# Designing a minibinder for yeast YIL168W

The target is the putative truncated L-serine dehydratase YIL168W from Saccharomyces cerevisiae.

Target sequence: MEMTYYEKTPLIRQFLNNGKTNSWFYVKHEMLQPGGSFKSRGIGHLIRKSNEEALSEGSGKLAVFSSSGGNAGLAAATACRSMALNCSVVVPKTTKPRMVKKIQSAGAKVIIHGDHWGEADEYLRHE

Starting minibinder: EEREIEASLFLPDEGRERVRARVRVRKRRVGGQRALFISFPSSSREAEFFFSFLLSLLESLFQ

A model of the two together, with the target as the first chain:
Amino acid sequence: MEMTYYEKTPLIRQFLNNGKTNSWFYVKHEMLQPGGSFKSRGIGHLIRKSNEEALSEGSGKLAVFSSSGGNAGLAAATACRSMALNCSVVVPKTTKPRMVKKIQSAGAKVIIHGDHWGEADEYLRHE
Amino acid sequence: EEREIEASLFLPDEGRERVRARVRVRKRRVGGQRALFISFPSSSREAEFFFSFLLSLLESLFQ
């Protein structure tokens, strides 16, 4: 029996439904590999494009709201700071204090609401 | 307008638990200002690893 220490690259199956096709595909992503980057490429790009749309319409800077207490919320806060945008993150009470502090240090307003993610998300929906 | 994408992680070993993660993005006008709402259920450590990938896919749907 052979023992290996490195991780296998996971395969991601994604369901795509855009009104014409239902399809599945497998993909590798850098953030899923050992030593890979947890960079917020996706969320940063989404925020940037959304802000460009807001500015082009004369609406002023984009405001960003997130209902995630994990790395997703931190990524949103970090991207907003780099673009000088306001970011509010609603997190449940169970969010680790270290994570709350990280999000706050990135410049986002942290709102603690609810006992789990679902309640935090419902709070954000009412806003 | 609102967009949602869902992805599942299938590990090579069939006996391993699959991870399902969703990202929902909604764009609204709040008090005359455009707002972007991002909802990501962080119920799993593997789902957090999916974050950047899921948002990249969602971004493609907005194009």

All structures and binding outcomes here are computational predictions, and none has been measured.

## Step 1: S39->L, F50->V, S52->V, S56->T

These swaps change S39 in the binder's third strand and F50, S52 and S56 in its helix. The starting design, our first incumbent, has no reliable placement on the target, so the old residues have no assignable contacts. The variant scores just as poorly, also lacks a credible pose, and is dropped.

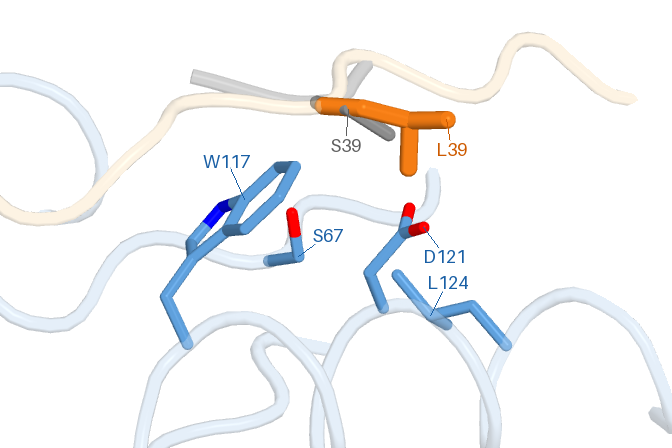
Binder S39->L near target S67, W117 and D121, with the old side chain gray, the new one orange and target residues blue. These views use one predicted model apiece and draw its polar contacts as dashes; a bond that most other predictions lack is treated as absent in the text.

## Step 2: Q33->R, S42->A, F51->L, E59->A

The binder's third strand gains a positive charge at 33 and loses a hydroxyl at 42, while its helix loses a ring and an acid. Predicted binding stays equally poor, with no trustworthy interface to interpret.

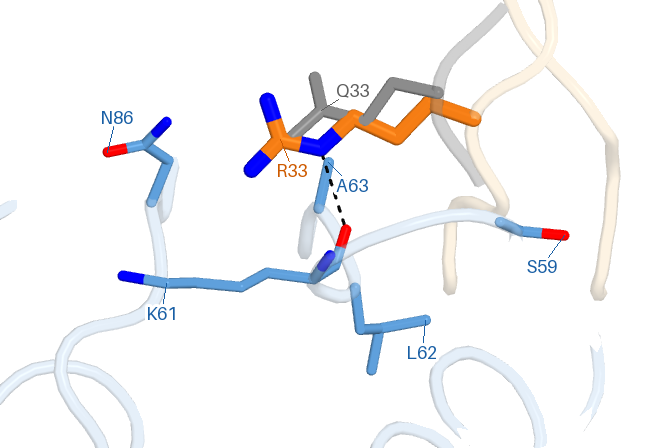
Binder Q33->R with target S59, K61 and L62.

## Step 3: R24->E, L57->I

One swap reverses a charge in the binder's second strand, and the other moves a side-chain branch in its helix. The result ties with the incumbent, and the pose remains uncertain.

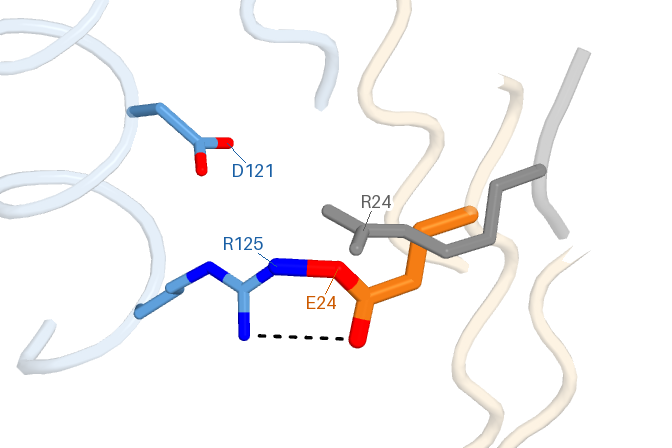
Binder R24->E beside target D121 and R125.

## Step 4: Q33->R, F37->R, I38->L, F53->Y

Two arginines and a leucine enter the binder's third strand, and helix residue 53 gains a hydroxyl. This scores no better or worse than the start and gives no convincing complex, so none is kept.

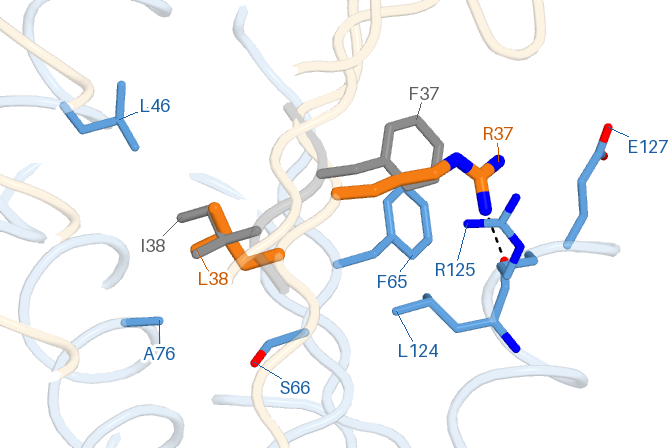
Binder I38->L and F37->R near target L46, F65 and L124.

## Step 5: L36->V, E59->S

Both swaps shorten a binder side chain, L36 in the third strand and E59 in the helix. The prediction is as poor as before, and the binder still finds no definite site.

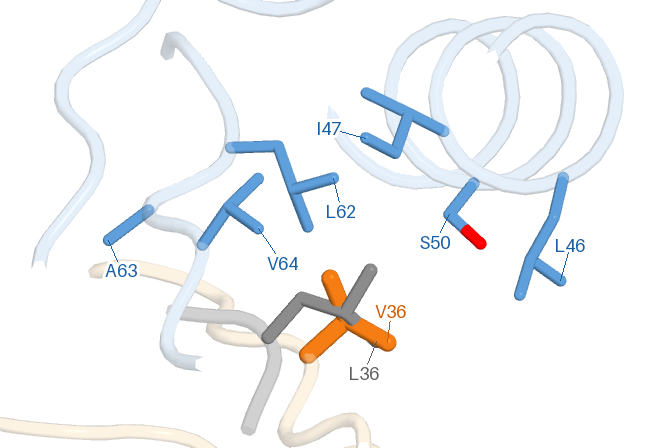
Binder L36->V among target L46, I47 and L62.

## Step 6: S42->F, F49->W

Here the binder gains aromatic bulk at strand position 42 and helix position 49. It scores level with the incumbent. Extra hydrophobic surface at these two places is not enough to settle a pose.

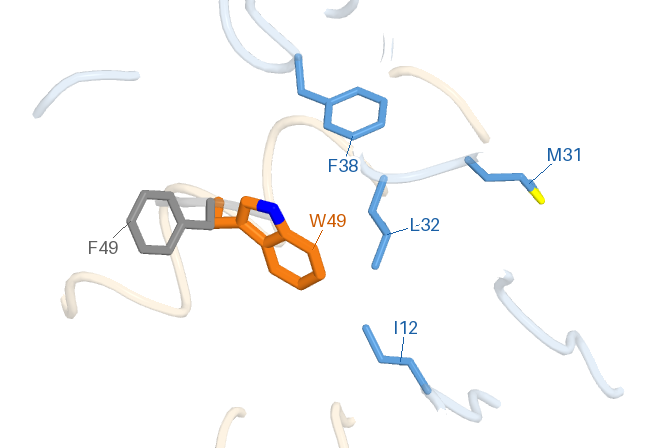
Binder F49->W with target I12, M31, L32 and F38.

## Step 7: A35->V, I38->H

In the binder's third strand, A35 grows and I38 becomes polar. Predicted binding is unchanged and the placement still doubtful, leaving the starting design as incumbent.

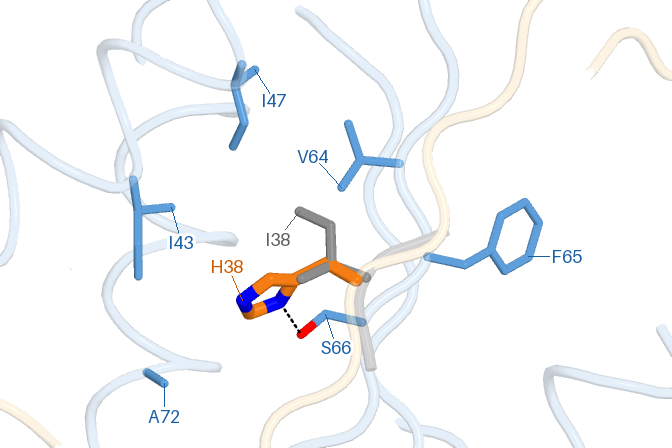
Binder I38->H near target I43, I47 and F65.

## Step 8: P41->Y, S52->D

Tyrosine replaces a proline in the binder's third strand, and aspartate replaces a helix serine. Neither old residue has a defined partner. The pair is predicted to strengthen binding greatly, and this becomes the incumbent.

A pose now emerges. Binder Y41 lies against target W117, while binder D52 touches target F38 and hydrogen-bonds to the backbone of target K39. The third strand pairs with target strand residues A63, F65 and S67. Removing proline may favor that pairing, and aspartate may anchor the helix, but the two effects cannot be separated.

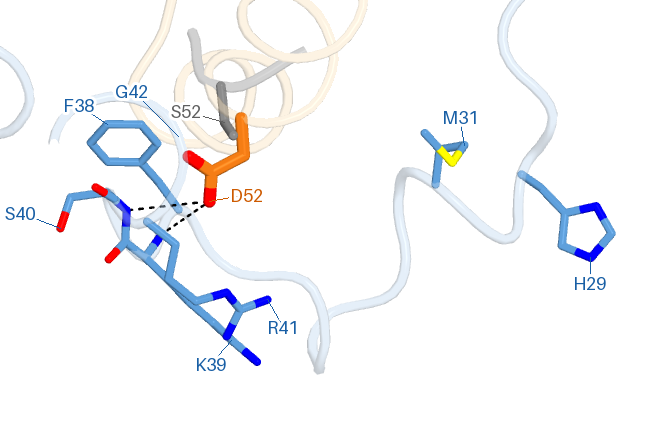
Binder S52->D beside target F38, K39, S40, R41 and G42.

## Step 9: Q33->R, L36->V, E48->D, D52->F

In the binder's strand, Q33 bonds to the backbone of target K61, and L36 nestles among target L46, I47 and L62. In its helix, E48 bonds to target N71, and D52 meets target F38 and K39.

The variant scores below the incumbent and is discarded. It has no dependable pose, perhaps because the strand and helix contacts are disturbed together.

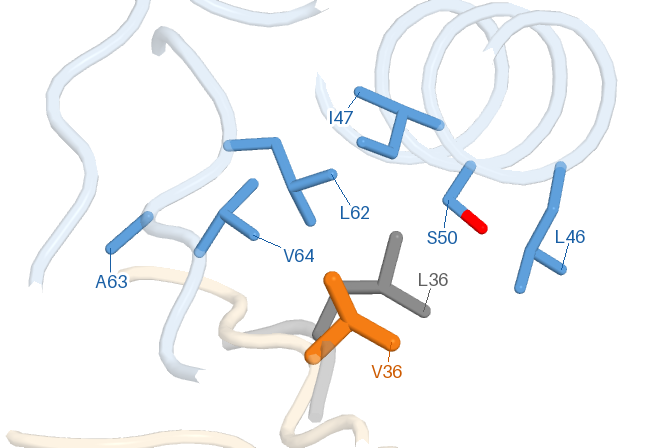
Binder L36->V with target I47, S50, L62 and V64.

## Step 10: I38->L, F53->Y

Binder I38, in the paired strand, rests on target L46 and I47. Helix residue F53 contacts target V27 and M31. Swapping both leaves predicted binding about the same, so the incumbent stays.

Binder L38 keeps the backbone pairing and the contact with target I47. Binder Y53 meets target I12 and hydrogen-bonds to target H29, but binder D52 loses its partners. The gains and losses may cancel.

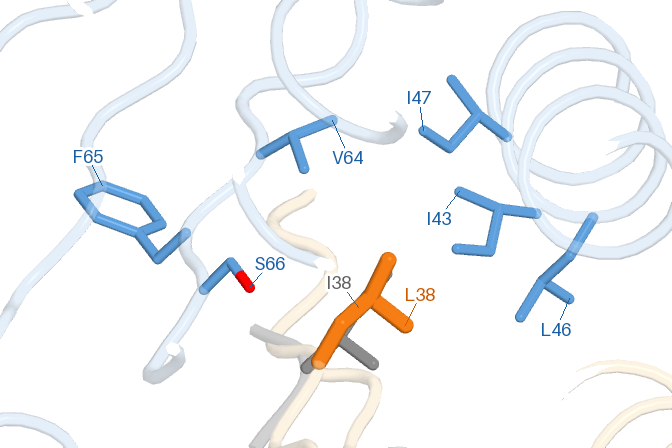
Binder I38->L near target L46, I47, F65 and S66.

## Step 11: D52->F, E59->S

Two acids leave the binder's helix: D52, which bonds to the backbone of target K39, and E59, which bonds to target H45. The variant is predicted to bind more weakly and is not kept.

The pose shifts, putting binder F52 against target K39 and I43, and binder S59 against target L46. Binder F40 also loses its backbone pairing with target S67. Packing apparently fails to replace the lost hydrogen bonds, though either swap could be responsible.

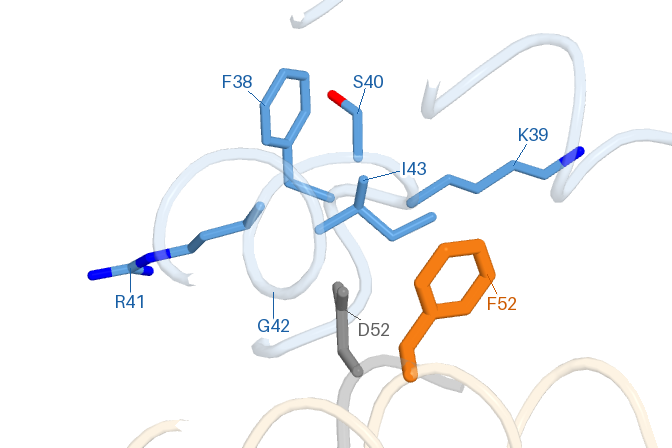
Binder D52->F beside target F38, K39 and I43.

## Step 12: L9->Y, G32->Y, F40->H, L61->M

Binder strand residue F40 sits against target I43, S68 and A72. Its loop residue G32 grazes target S59, while L9 in its first strand and L61 in its helix have no consistent partners. Together, the swaps are predicted to weaken binding, and the incumbent holds.

Binder H40 bonds to target S68 but gives up target I43 and the pairing with S67. Binder Y9 reaches target P10, and binder M61 reaches target Q14 and L16, while binder R29 loses its salt bridge to target E57. A polar ring may suit position 40 poorly, but that swap is not tested alone.

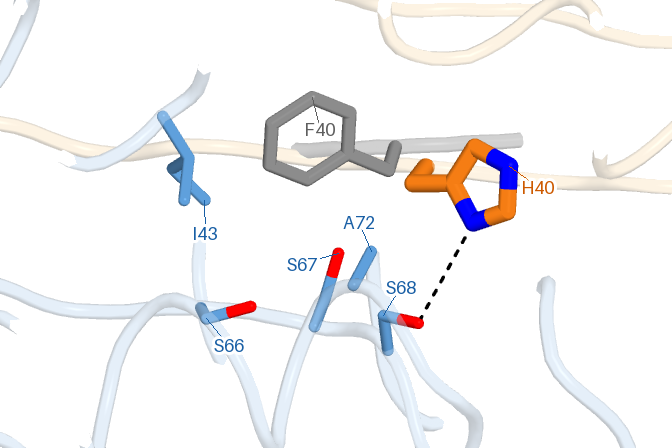
Binder F40->H among target I43, S67, S68 and A72.

## Step 13: I38->L, F50->Y, L55->A, S56->E

Binder I38 contacts target L46 and I47. Along the binder's helix, F50 touches target L32, L55 covers target G42 and I43, and S56 has no regular partner. This version scores slightly above the incumbent, and all four swaps carry forward.

In a shifted pose, binder L38 meets target I47 and S66, and binder A55 retains target I43. Binder Y50 has no stable contact, and E56 only brushes the target. Binder L36 adds target S50 and V64, and binder D52 bonds to the backbone of target I43. The smaller residue at 55 might let the helix settle closer.

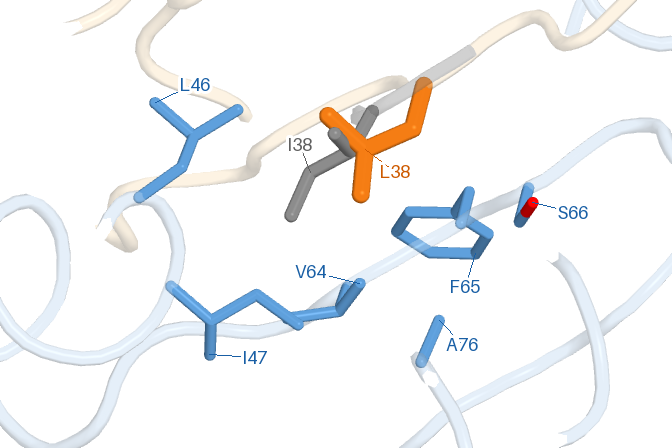
Binder I38->L with target I47, V64, F65 and S66.

## Step 14: A35->R, F53->Y

Binder strand residue A35 lies on target F65, and helix residue F53 now touches target H29. With both swapped, the design is predicted to bind more tightly and takes over as incumbent.

Binder R35 stays on target F65, while binder Y53 merely skims target V27. Binder R34 gains target L62, and binder D52 adds a bond to the backbone of target R41. Arginine's long side chain may cover the aromatic ring better than alanine does, although the benefit could also come from these neighboring adjustments.

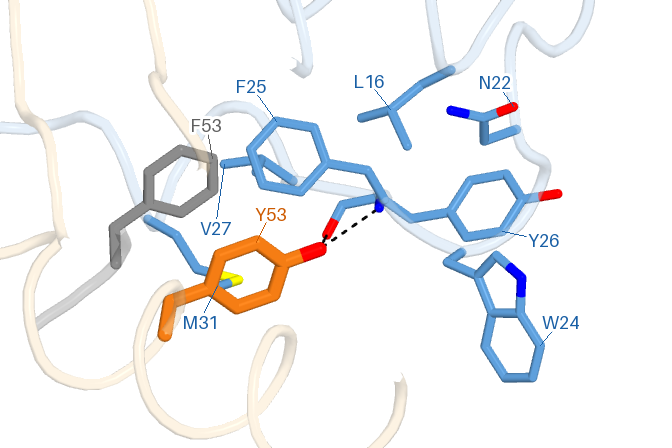
Binder F53->Y near target F25, V27 and M31.

## Step 15: I5->L, L58->A

Neither I5 in the binder's first strand nor L58 in its helix contacts the target consistently. The variant scores about even with the incumbent and is set aside.

Binder L5 grazes target F15 and L16, and binder A58 remains without a partner. Some contacts change elsewhere, but both positions seem peripheral.

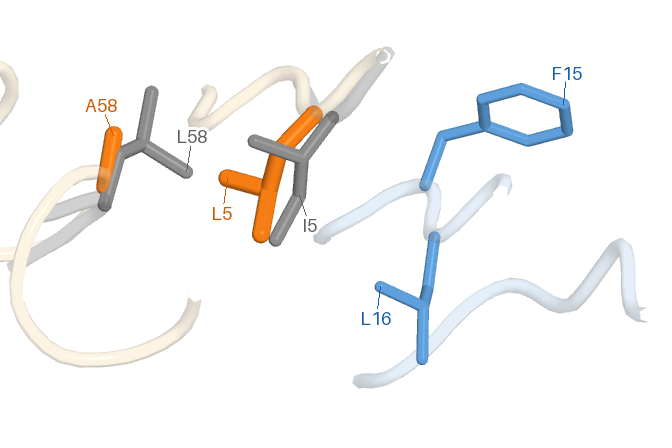
Binder I5->L and L58->A with target F15 and L16, the old binder overlaid on the new pose.

## Step 16: E48->I, L54->V

In the binder's helix, E48 lightly touches target F38 and N71, and L54 has no lasting contact. Predicted binding weakens sharply, so both swaps are rejected.

No reliable pose survives, which such slight contacts do not explain. Isoleucine and valine branch at the beta carbon and favor helices less than the residues they replace, so the binder's own fold may suffer.

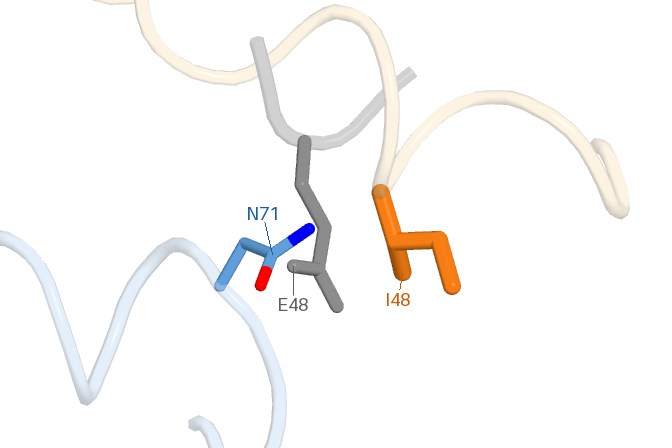
Binder E48->I beside target N71.

## Step 17: E46->R, Y53->F

Binder helix residue E46, which rests on target P34, reverses charge. Binder Y53, just reaching target V27, returns to phenylalanine. Little changes in predicted binding, and the incumbent remains.

Binder R46 has no steady partner, whereas binder F53 contacts target I12, L32 and F38. Binder F49 and Y50 lose target F38 and L32, respectively, so the rings may simply be trading contacts.

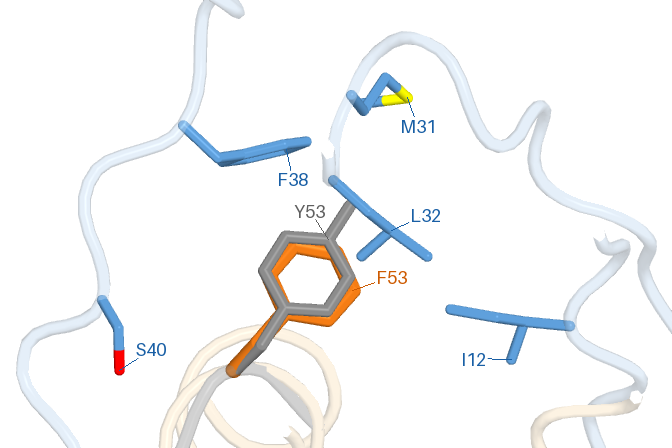
Binder Y53->F with target I12, L32 and F38, the old binder overlaid on the new pose.

## Step 18: L36->Y, E56->H

Binder L36 fits among target I47, S50, L62 and V64, and its backbone pairs with target A63 and F65. Helix residue E56 only skims target G42. The variant scores far below the incumbent and is dropped.

The binder can no longer be placed with confidence. Tyrosine is plausibly too bulky for this mostly hydrophobic niche and disrupts the pairing, although histidine at 56 may contribute.

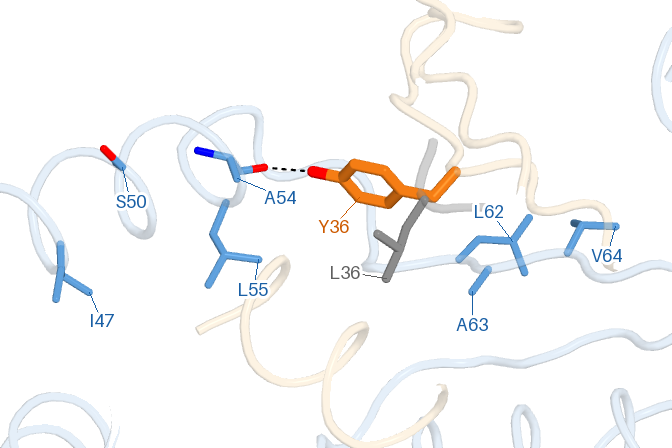
Binder L36->Y among target I47, S50, L62 and V64.

## What this target wants from a binder

The best design comes from step 14 and carries A35->R, I38->L, P41->Y, F50->Y, S52->D, F53->Y, L55->A and S56->E. It scores far above the start, with moderate confidence in its predicted interface.

Final sequence: EEREIEASLFLPDEGRERVRARVRVRKRRVGGQRRLFLSFYSSSREAEFYFDYLAELLESLFQ

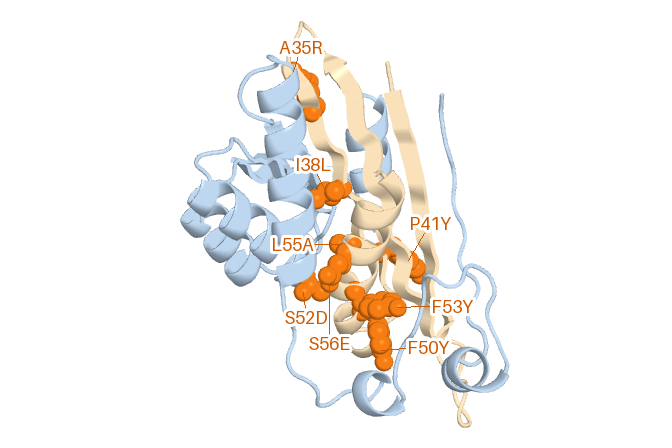
The final complex, with the target pale blue, the binder pale orange and side chains that differ from the start as orange spheres.

The predictions favor a binder strand that pairs with target A63, F65 and S67. On one face, leucine at 36, leucine or isoleucine at 38 and phenylalanine at 40 cover the hydrophobic surface around target I43 and I47. On the other, binder R35 and F37 meet target F65, and binder Y41 meets target W117. Binder R24, K27, R29 and R34 add salt bridges to the target acids D121, E53 and E57.

In the helix, the favored designs have aspartate at 52, which ends up bonding to the backbone of target S40 through I43. A target helix begins there, and the exposed amide groups typical of such a site suit a carboxylate. Binder E59 bonds to target H45, alanine suffices at 55, and position 53 accepts phenylalanine or tyrosine.

The predictions disfavor designs with a bulky ring at binder position 36, histidine at 40, phenylalanine at 52, or beta-branched residues at 48 and 54, and no design with proline at 41 finds a reliable pose. Each of these was compared alongside other swaps, so the advice for any single position remains an inference.